A tyrosine on one helix of the target, a yippee-like protein from Pezizomycotina fungi, offers a binder an aromatic ring to lean on. The starting binder is a helical miniprotein of 75 residues. Every structure and every effect on binding described here comes from computation, not from experiment.

Target sequence: MTAGTERPGEGLQQPTTLHQPSTSESARLSITMGLTYNIYLNSSRIYGCKNCKTHLSNHDDILSRNFRGQHGKAYLFDSVVNVTESEPNERNMTTGRHIVRDIHCRQCKETVGWKYDKAYEASEKYKEGKFILEAELLCTVT

Starting binder: QAFERFVRLLLSADWDISELQDLFRALLAELAPGLPARSRRRLERRMRREVERIFIRYYEERRRRRGGRGVDEEA

Here is the predicted structure of the unmutated complex.
């Protein structure tokens, strides 16, 4: 599922703004133009790939900012878009063994973080199915 | 916030994350029964995330108090 828009910005869902395409209109546009378009998030604060600005997630999906990756600070997100996932592999992390997949920007192929498939420690199972994006590899997108 | 203090109170009484989510889903259904389906799903998603954020912060704080490291770092 991808969403594209003919208009700048997607911050219209609230009152007073002139016509902008809805999410369903954006989905129809993507289907009509084929499979080359990425999903465009509709949020007040969007994070994108620092290299190519592809939308990856939004502020409302942040679950925790107390993570670290190879490039320093990292954020745990409830969901991400426009990424591809590598094969799963087991890693020893500071909170124990996990099975993770690196995730890459779909457009530019840069690694942007990882996805937790499994946490072996019961106290860490809240991470399963969640995503890490490394803050250094993100930019804000308006 | 009153909401966060309430969630923390339940966590201190050993409620787990699924019990919390079930409670607030039920409360939302009771308090806002007339919402259109799209609005209800949006509000439910926001509530679920907020409860999850509080859950995560609560246990990260307890981990710090015990002297443990509370973050994952890739090797």
């Amino acid at each position: 599922m991808t969403a594209g828009t003919e208009r700048p910005g997607e911050g219209l869902q609230q009152p007073t703004t002139l016509h902008q395409p809805s999410t369903s209109e954006s989905a129809r546009l993507s289907i009509t133009m084929g499979l080359t378009y990425n999903i465009y998030l509709n949020s007040s604060r969007i994070y994108g790939c620092k290299n190519c600005k592809t939308h990856l997630s939004n502020h409302d999906d942040i679950l925790s900012r107390n993570f670290r990756g190879q490039h320093g600070k990292a954020y745990l997100f409830d969901s991400v878009v426009n990424v591809t996932e590598s094969e799963p592999n087991e890693r020893n992390m500071t909170t124990g063994r996990h099975i993770v997949r690196d995730i890459h920007c779909r457009q530019c192929k840069e690694t942007v973080g990882w996805k937790y498939d499994k946490a072996y420690e019961a106290s860490e199972k809240y991470k399963e199915g969640k995503f890490i994006l490394e803050a250094e590899l993100l930019c804000t997108v308006t | 916030q009153a909401f966060e203090r309430f969630v923390r109170l339940l966590l201190s009484a050993d409620w787990d994350i699924s019990e919390l989510q079930d409670l607030f889903r039920a409360l939302l259904a009771e308090l806002a029964p007339g919402l259109p389906a799209r609005s209800r799903r949006r509000l439910e998603r926001r509530m679920r995330r907020e409860v999850e954020r509080i859950f995560i912060r609560y246990y990260e704080e307890r981990r710090r108090r015990r002297g443990g490291r509370g973050v994952d770092e890739e090797a």

That tyrosine is the target's Y126. The binder lays its third helix against Y126 and L63, while its tail runs between the target loops bearing R68 and T94. Mutations are always in the binder, and each design is compared with the parent sequence, the best one so far.

Problem: With R49->Y, F55->S, R69->M and E74->L, is the binder predicted to become less sticky? In helix 3, R49 pairs with target D61 and F55 rests on target Y126. Loop residue R69 has no steady partner, and E74 pairs with target R91.

Solution: No, it is about equally sticky in the model, so the parent stays. Y49, S55 and M69 make no lasting contact, and L74 meets target G69. The binder shifts, bringing its I17 and Y59 against Y126, which may offset the losses.

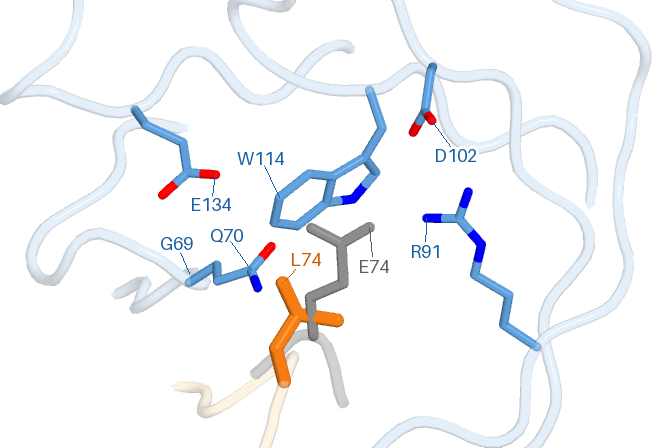
E74->L is shown near target G69 and R91, with the old side chain gray, the new one orange and target residues blue. Dashes in these pictures mark polar contacts in a single prediction; the text follows the consensus of the predictions, so the two can differ.

Problem: Does D72->E weaken predicted binding? In the tail, D72 hydrogen-bonds to target T94, T95 and Y116 and forms a salt bridge with K127.

Solution: No, it strengthens it, and this design becomes the parent. The longer E72 only grazes target R68, M93, T94 and T95, so the contacts do not explain the gain.

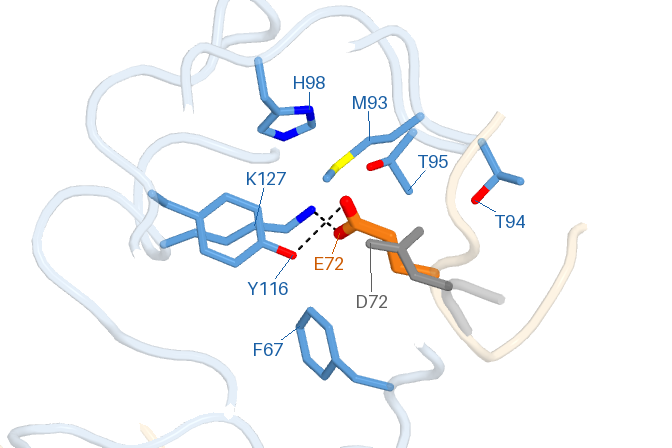
D72->E is shown near target T95, Y116 and K127, with the old binder laid onto the new pose.

Problem: Does Y59->K damage the modelled interface? Y59, in helix 3, has no steady hold on the target.

Solution: No, binding likely benefits, and K59 is kept. The pose shifts, and the lysine hydrogen-bonds to the backbone of target S123 while lying against Y126. Its long carbon chain and charged tip probably suit a ring with a polar backbone beside it.

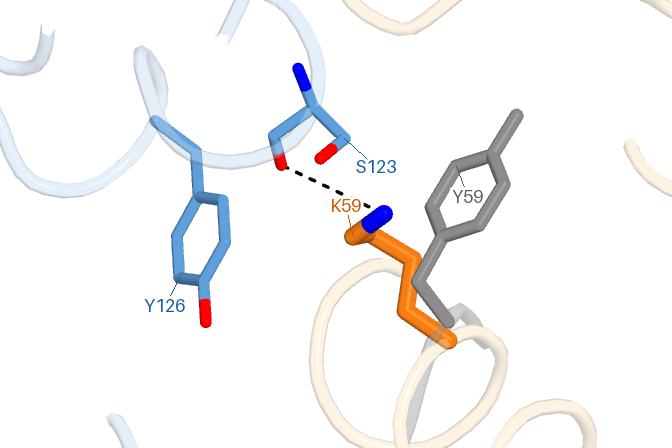
Y59->K is shown with target S123 and Y126.

Problem: What verdict does E72->D earn? E72 lightly brushes target R68, T94 and T95.

Solution: Very unfavourable; predicted binding drops sharply, and E72 stays. The model cannot place this binder reliably. Aspartate was well connected in the starting binder, so its effect may depend on the surrounding sequence.

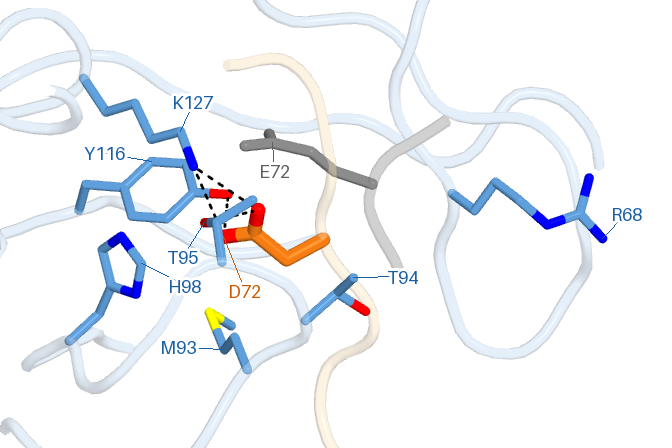
E72->D is shown near target T95, Y116 and K127.

Problem: Should a design with G70->P, V71->P, E72->D and A75->Q be prioritized? In the tail, G70, V71 and E72 skim the target around N66, R68 and T94, while A75 rests on target W114.

Solution: Yes; predicted binding rises, and all four mutations pass into the parent. In a shifted pose, P70 lies on target R68 and P71 on F67. D72 bonds to target T94, T95, Y116 and K127, and Q75 makes a backbone hydrogen bond with target N92. Since D72 alone fares badly, the prolines may stiffen the tail into a shape that seats it, though their share cannot be separated from that of Q75.

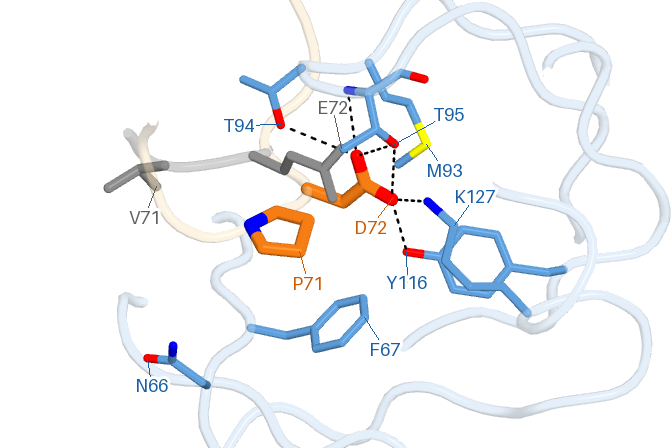
E72->D and V71->P are shown with target F67, T95, Y116 and K127.

Problem: In what direction, if any, does E60->Q move binding? E60, in helix 3, hydrogen-bonds to target S64 and sits against N66.

Solution: Predicted binding stays about level, and E60 remains. Q60 bonds to both S64 and N66, suggesting that these neutral partners need a polar group more than a charge.

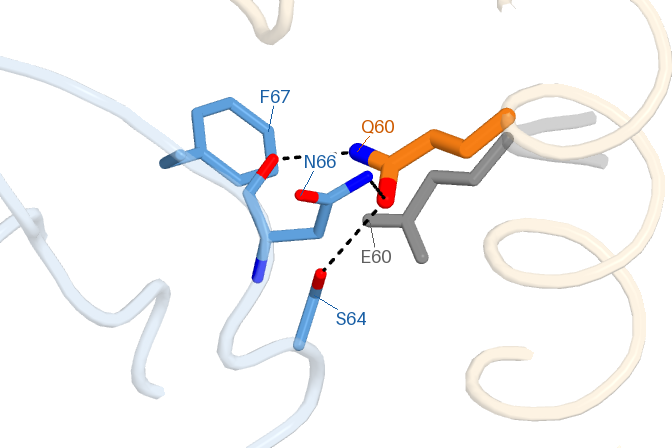
E60->Q is shown with target S64, N66 and F67.

Problem: Does R53->Y make the binder less sticky? From helix 3, R53 hydrogen-bonds to the backbone of target D60 and I62 and lies across L63.

Solution: Yes, it is predicted to be less sticky, so R53 stays. Y53 makes only glancing contact with L63. A rigid ring probably cannot replace the flexible arginine's reach to the backbone oxygens.

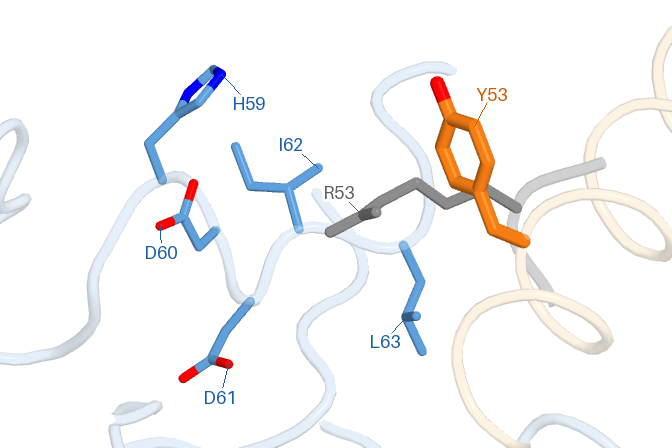
R53->Y is shown with target D60, I62 and L63.

Problem: Does I17->L weaken binding? I17, in helix 2, has no regular contact with the target.

Solution: No, computed binding looks unaffected, and the parent is retained. The pose moves, but L17 merely brushes target Y126, as might be expected of a conservative swap at the rim.

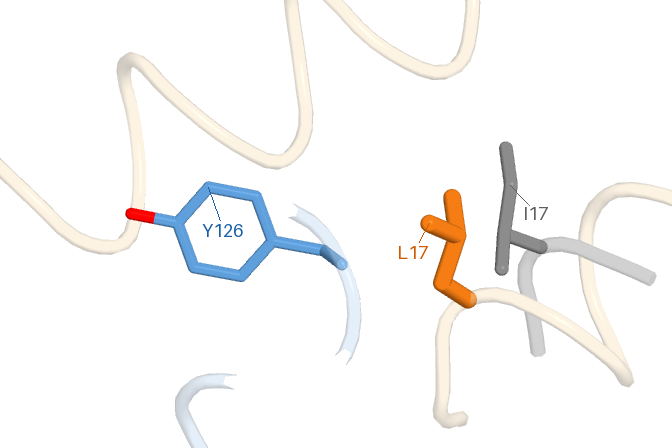
I17->L is shown with target Y126.

Problem: Do R49->N, R53->N, E60->I and Q75->T damage the interface? The helix 3 arginines hold the target between D60 and L63, E60 bonds to target S64, and Q75 in the tail lies along target N92, M93 and T94.

Solution: Yes, predicted binding suffers badly, and the design is dropped. No trustworthy pose emerges. Shortening both arginines and removing the polar group at 60 may undo several anchors at once, but no single mutation can be blamed.

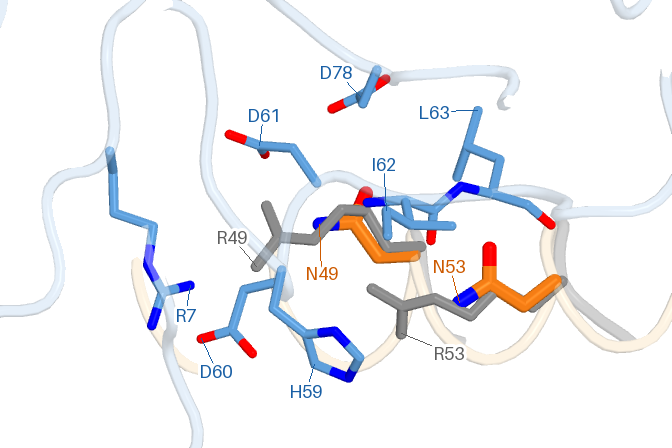
R53->N and R49->N are shown near target D60, D61 and L63, with the variant laid onto the parent's pose.

Problem: What is the verdict on L28->F, A32->Y, R38->I and I56->F? L28 in helix 2 and R38 in helix 3 have no steady target partner, and loop residue A32 grazes target T32. I56, in helix 3, nestles against target L63 and Y126.

Solution: Strongly unfavourable; predicted binding falls a long way, and the parent stands. The model finds no dependable arrangement. F56 might crowd L63 and Y126, or the other mutations might disturb the binder's fold.

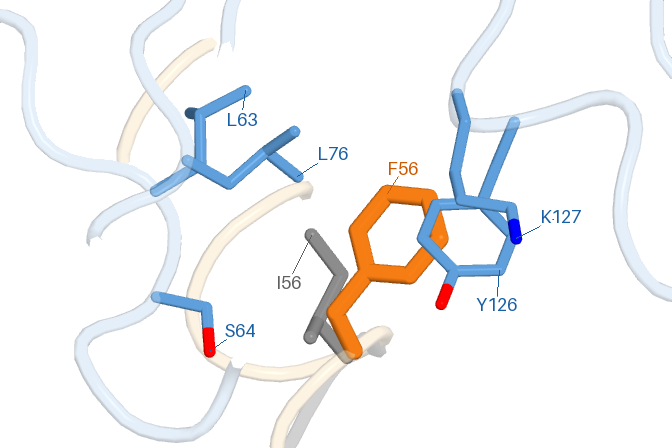
I56->F is shown near target L63 and Y126, with the variant laid onto the parent's pose.

Problem: Should F55->W be prioritized? F55, in helix 3, leans on target Y126.

Solution: No; predicted binding falls, and F55 is kept. W55 still meets Y126, but the tail loses contact with target R91 and its packing on N92. The larger ring gains no new partner and may subtly alter how the binder sits.

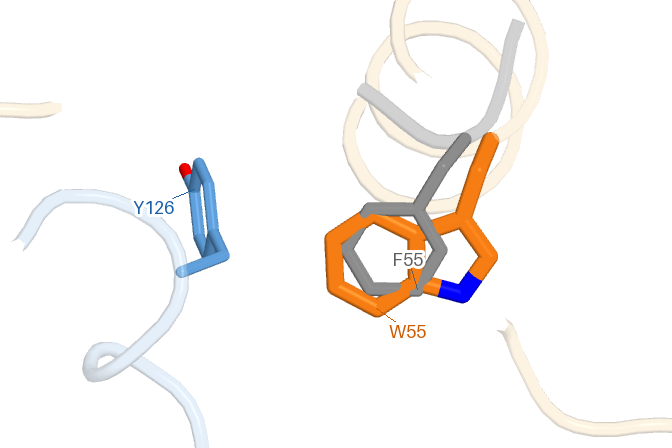
F55->W is shown with target Y126.

Problem: Which way, if any, does E73->D move binding? In the tail, E73 forms a salt bridge with target R68 and backbone hydrogen bonds with T94.

Solution: Downward, by prediction, so E73 stays. D73 keeps a backbone bond to T94 but loses the salt bridge, and binder Q75 lets go of target N92 and M93. The charge is unchanged, so the shorter reach is the likely problem.

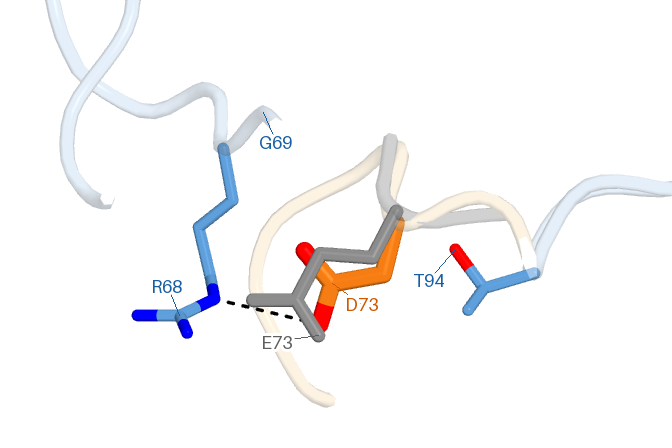
E73->D is shown with target R68, G69 and T94.

Problem: With R46->Q, E60->L, E73->G and E74->L, is the binder less sticky? In helix 3, R46 touches target Y40 and E60 bonds to target S64. In the tail, E73 holds target R68 and T94, and E74 lies against target R91.

Solution: Yes, far less sticky in the model, and the design is set aside. Its placement is too uncertain to read contacts from. Losing polar side chains in both helix and tail is a plausible cause.

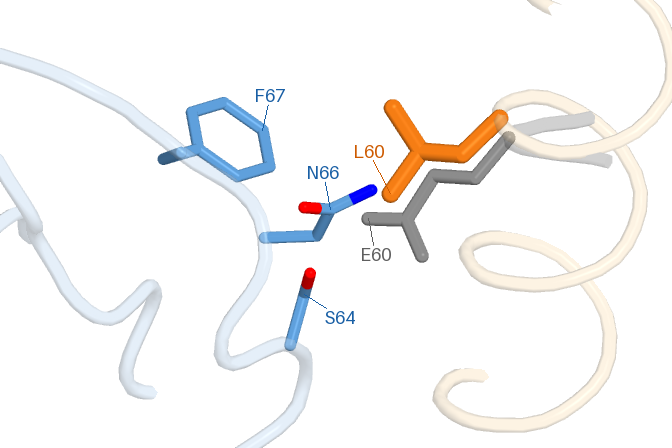
E60->L is shown near target S64 and N66, with the variant laid onto the parent's pose.

Problem: Do R42->S, R49->Q, R53->A and E73->M weaken binding? In helix 3, R42 skims target Y40, R49 pairs with target D61, and R53 bonds to the target backbone at D60 and I62. E73 in the tail pairs with target R68.

Solution: Yes, predicted binding weakens, and the parent is unchanged. S42 has no steady partner, Q49 hydrogen-bonds to target D61 and D78, A53 touches L63, and M73 lies on R68 while keeping its backbone bonds to T94. These neutral replacements probably fail to make up for the lost salt bridges and the bonds from R53.

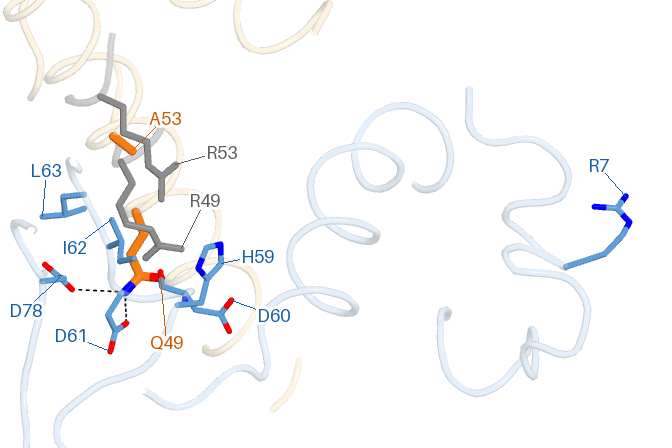
R49->Q and R53->A are shown with target D61, L63 and D78.

Problem: Does E52->L damage the interface? E52, in helix 3, touches target L63 and pairs with K130, but also sits near the like-charged D78.

Solution: No, predicted binding benefits, and L52 joins the parent. After a shift in pose, the leucine contacts both L63 and Y126, and binder K59 gains a salt bridge with target E124. Better hydrophobic cover and relief from charge repulsion apparently outweigh the lost pairing with K130.

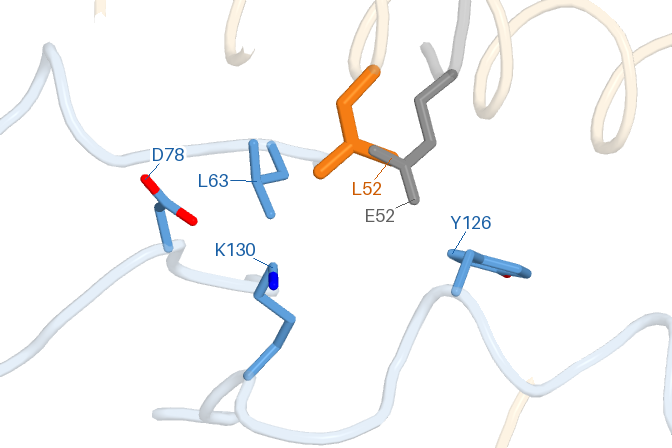
E52->L is shown with target L63, D78, Y126 and K130.

Problem: What verdict do A13->Q, D16->S, K59->H and E73->G receive? A13 in helix 1 and D16 in the following loop have no steady target contact. K59 engages target S123, E124 and Y126, and E73 grips target R68 and T94.

Solution: Unfavourable; predicted binding goes down, and none is kept. Q13, S16 and H59 find no lasting partner, and G73 hardly meets R68 or T94. The pose shifts and the first helix picks up contacts, but these seem not to repay the losses at 59 and 73.

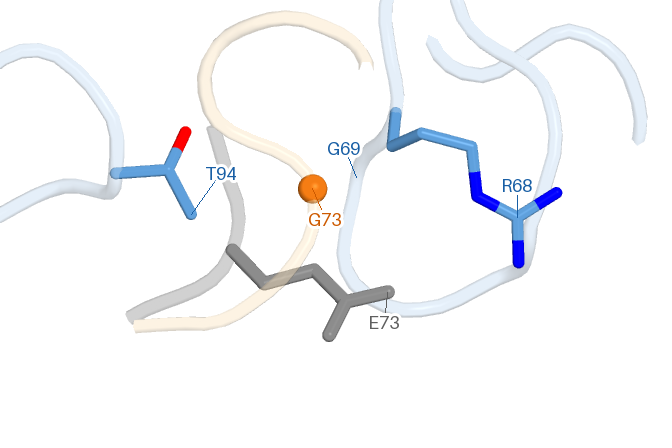
E73->G is shown with target R68, G69 and T94.

Problem: Should M47->V be prioritized? M47, in helix 3, makes no steady contact with the target.

Solution: There is no particular reason to; predicted binding is essentially unchanged, and M47 stays. The pose shifts, but V47 is likewise unengaged, which probably explains the indifference.

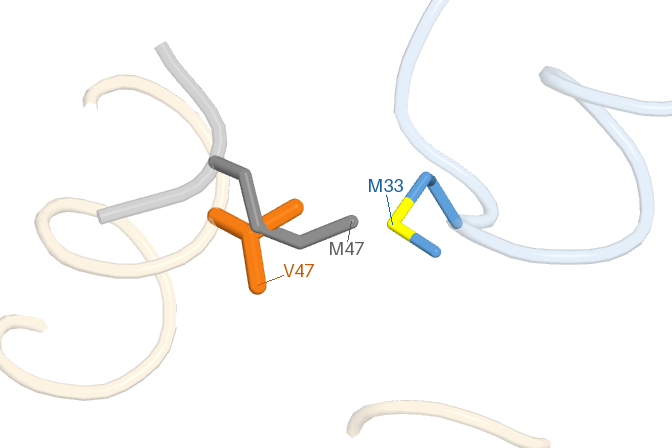
M47->V is shown with target M33.

Problem: In what direction, if any, do L31->A, A32->S, D72->Q and E73->F move binding? L31 in helix 2 grazes target R28, and A32 just beyond it has no steady partner. In the tail, D72 bonds to target T95, Y116 and K127, and E73 to target R68 and T94.

Solution: Downward in the model, so the parent stands. A31 skims target T32, S32 and Q72 hold nothing steadily, and F73 keeps only a backbone bond to T94. The pose shifts and both prolines lose their contacts, suggesting that the two acids help seat the whole tail.

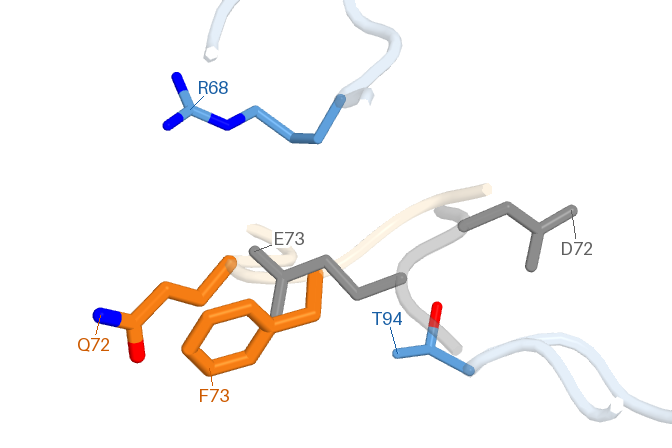
D72->Q and E73->F are shown near target R68 and T94, with the old binder laid onto the new pose.

The best design carries E52->L, Y59->K, G70->P, V71->P and A75->Q, with position 72 back at aspartate. Its interface is confidently modelled, and it is predicted to bind far better than the starting binder.

Final binder: QAFERFVRLLLSADWDISELQDLFRALLAELAPGLPARSRRRLERRMRREVLRIFIRYKEERRRRRGGRPPDEEQ

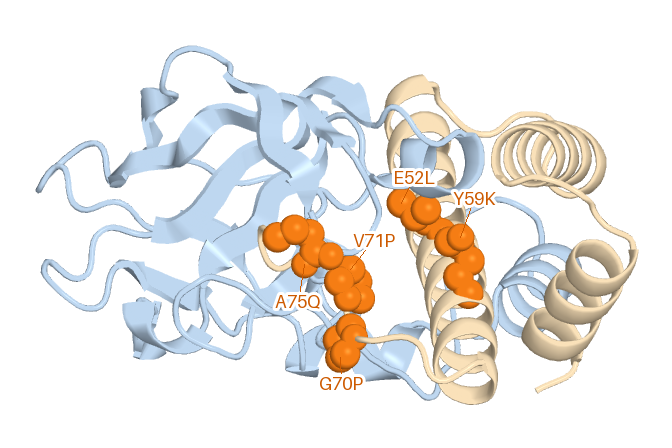
The whole final complex is shown with the target pale blue, the binder pale orange and the side chains that differ from the start as orange spheres.

For this target, the predictions favor a helix that covers L63 and Y126 with binder L52, F55 and I56. Around that patch they favor long basic side chains: R49 toward target D61, R53 toward the backbone of target D60 and I62, and K59 toward target S123 and E124. Position 60 takes either glutamate or glutamine opposite target S64 and N66.

In the tail, the predictions favor P70, P71, D72 and Q75 as a set, with D72 meeting target T95, Y116 and K127, and a glutamate at 73 long enough to reach target R68. They argue against an acid at 52, tyrosine at 53, tryptophan at 55 and aspartate at 73, and against assuming that D72 works without its neighbors. Nonpolar residues at 60 and a ring at 56 also call for caution, though they appear only alongside other mutations.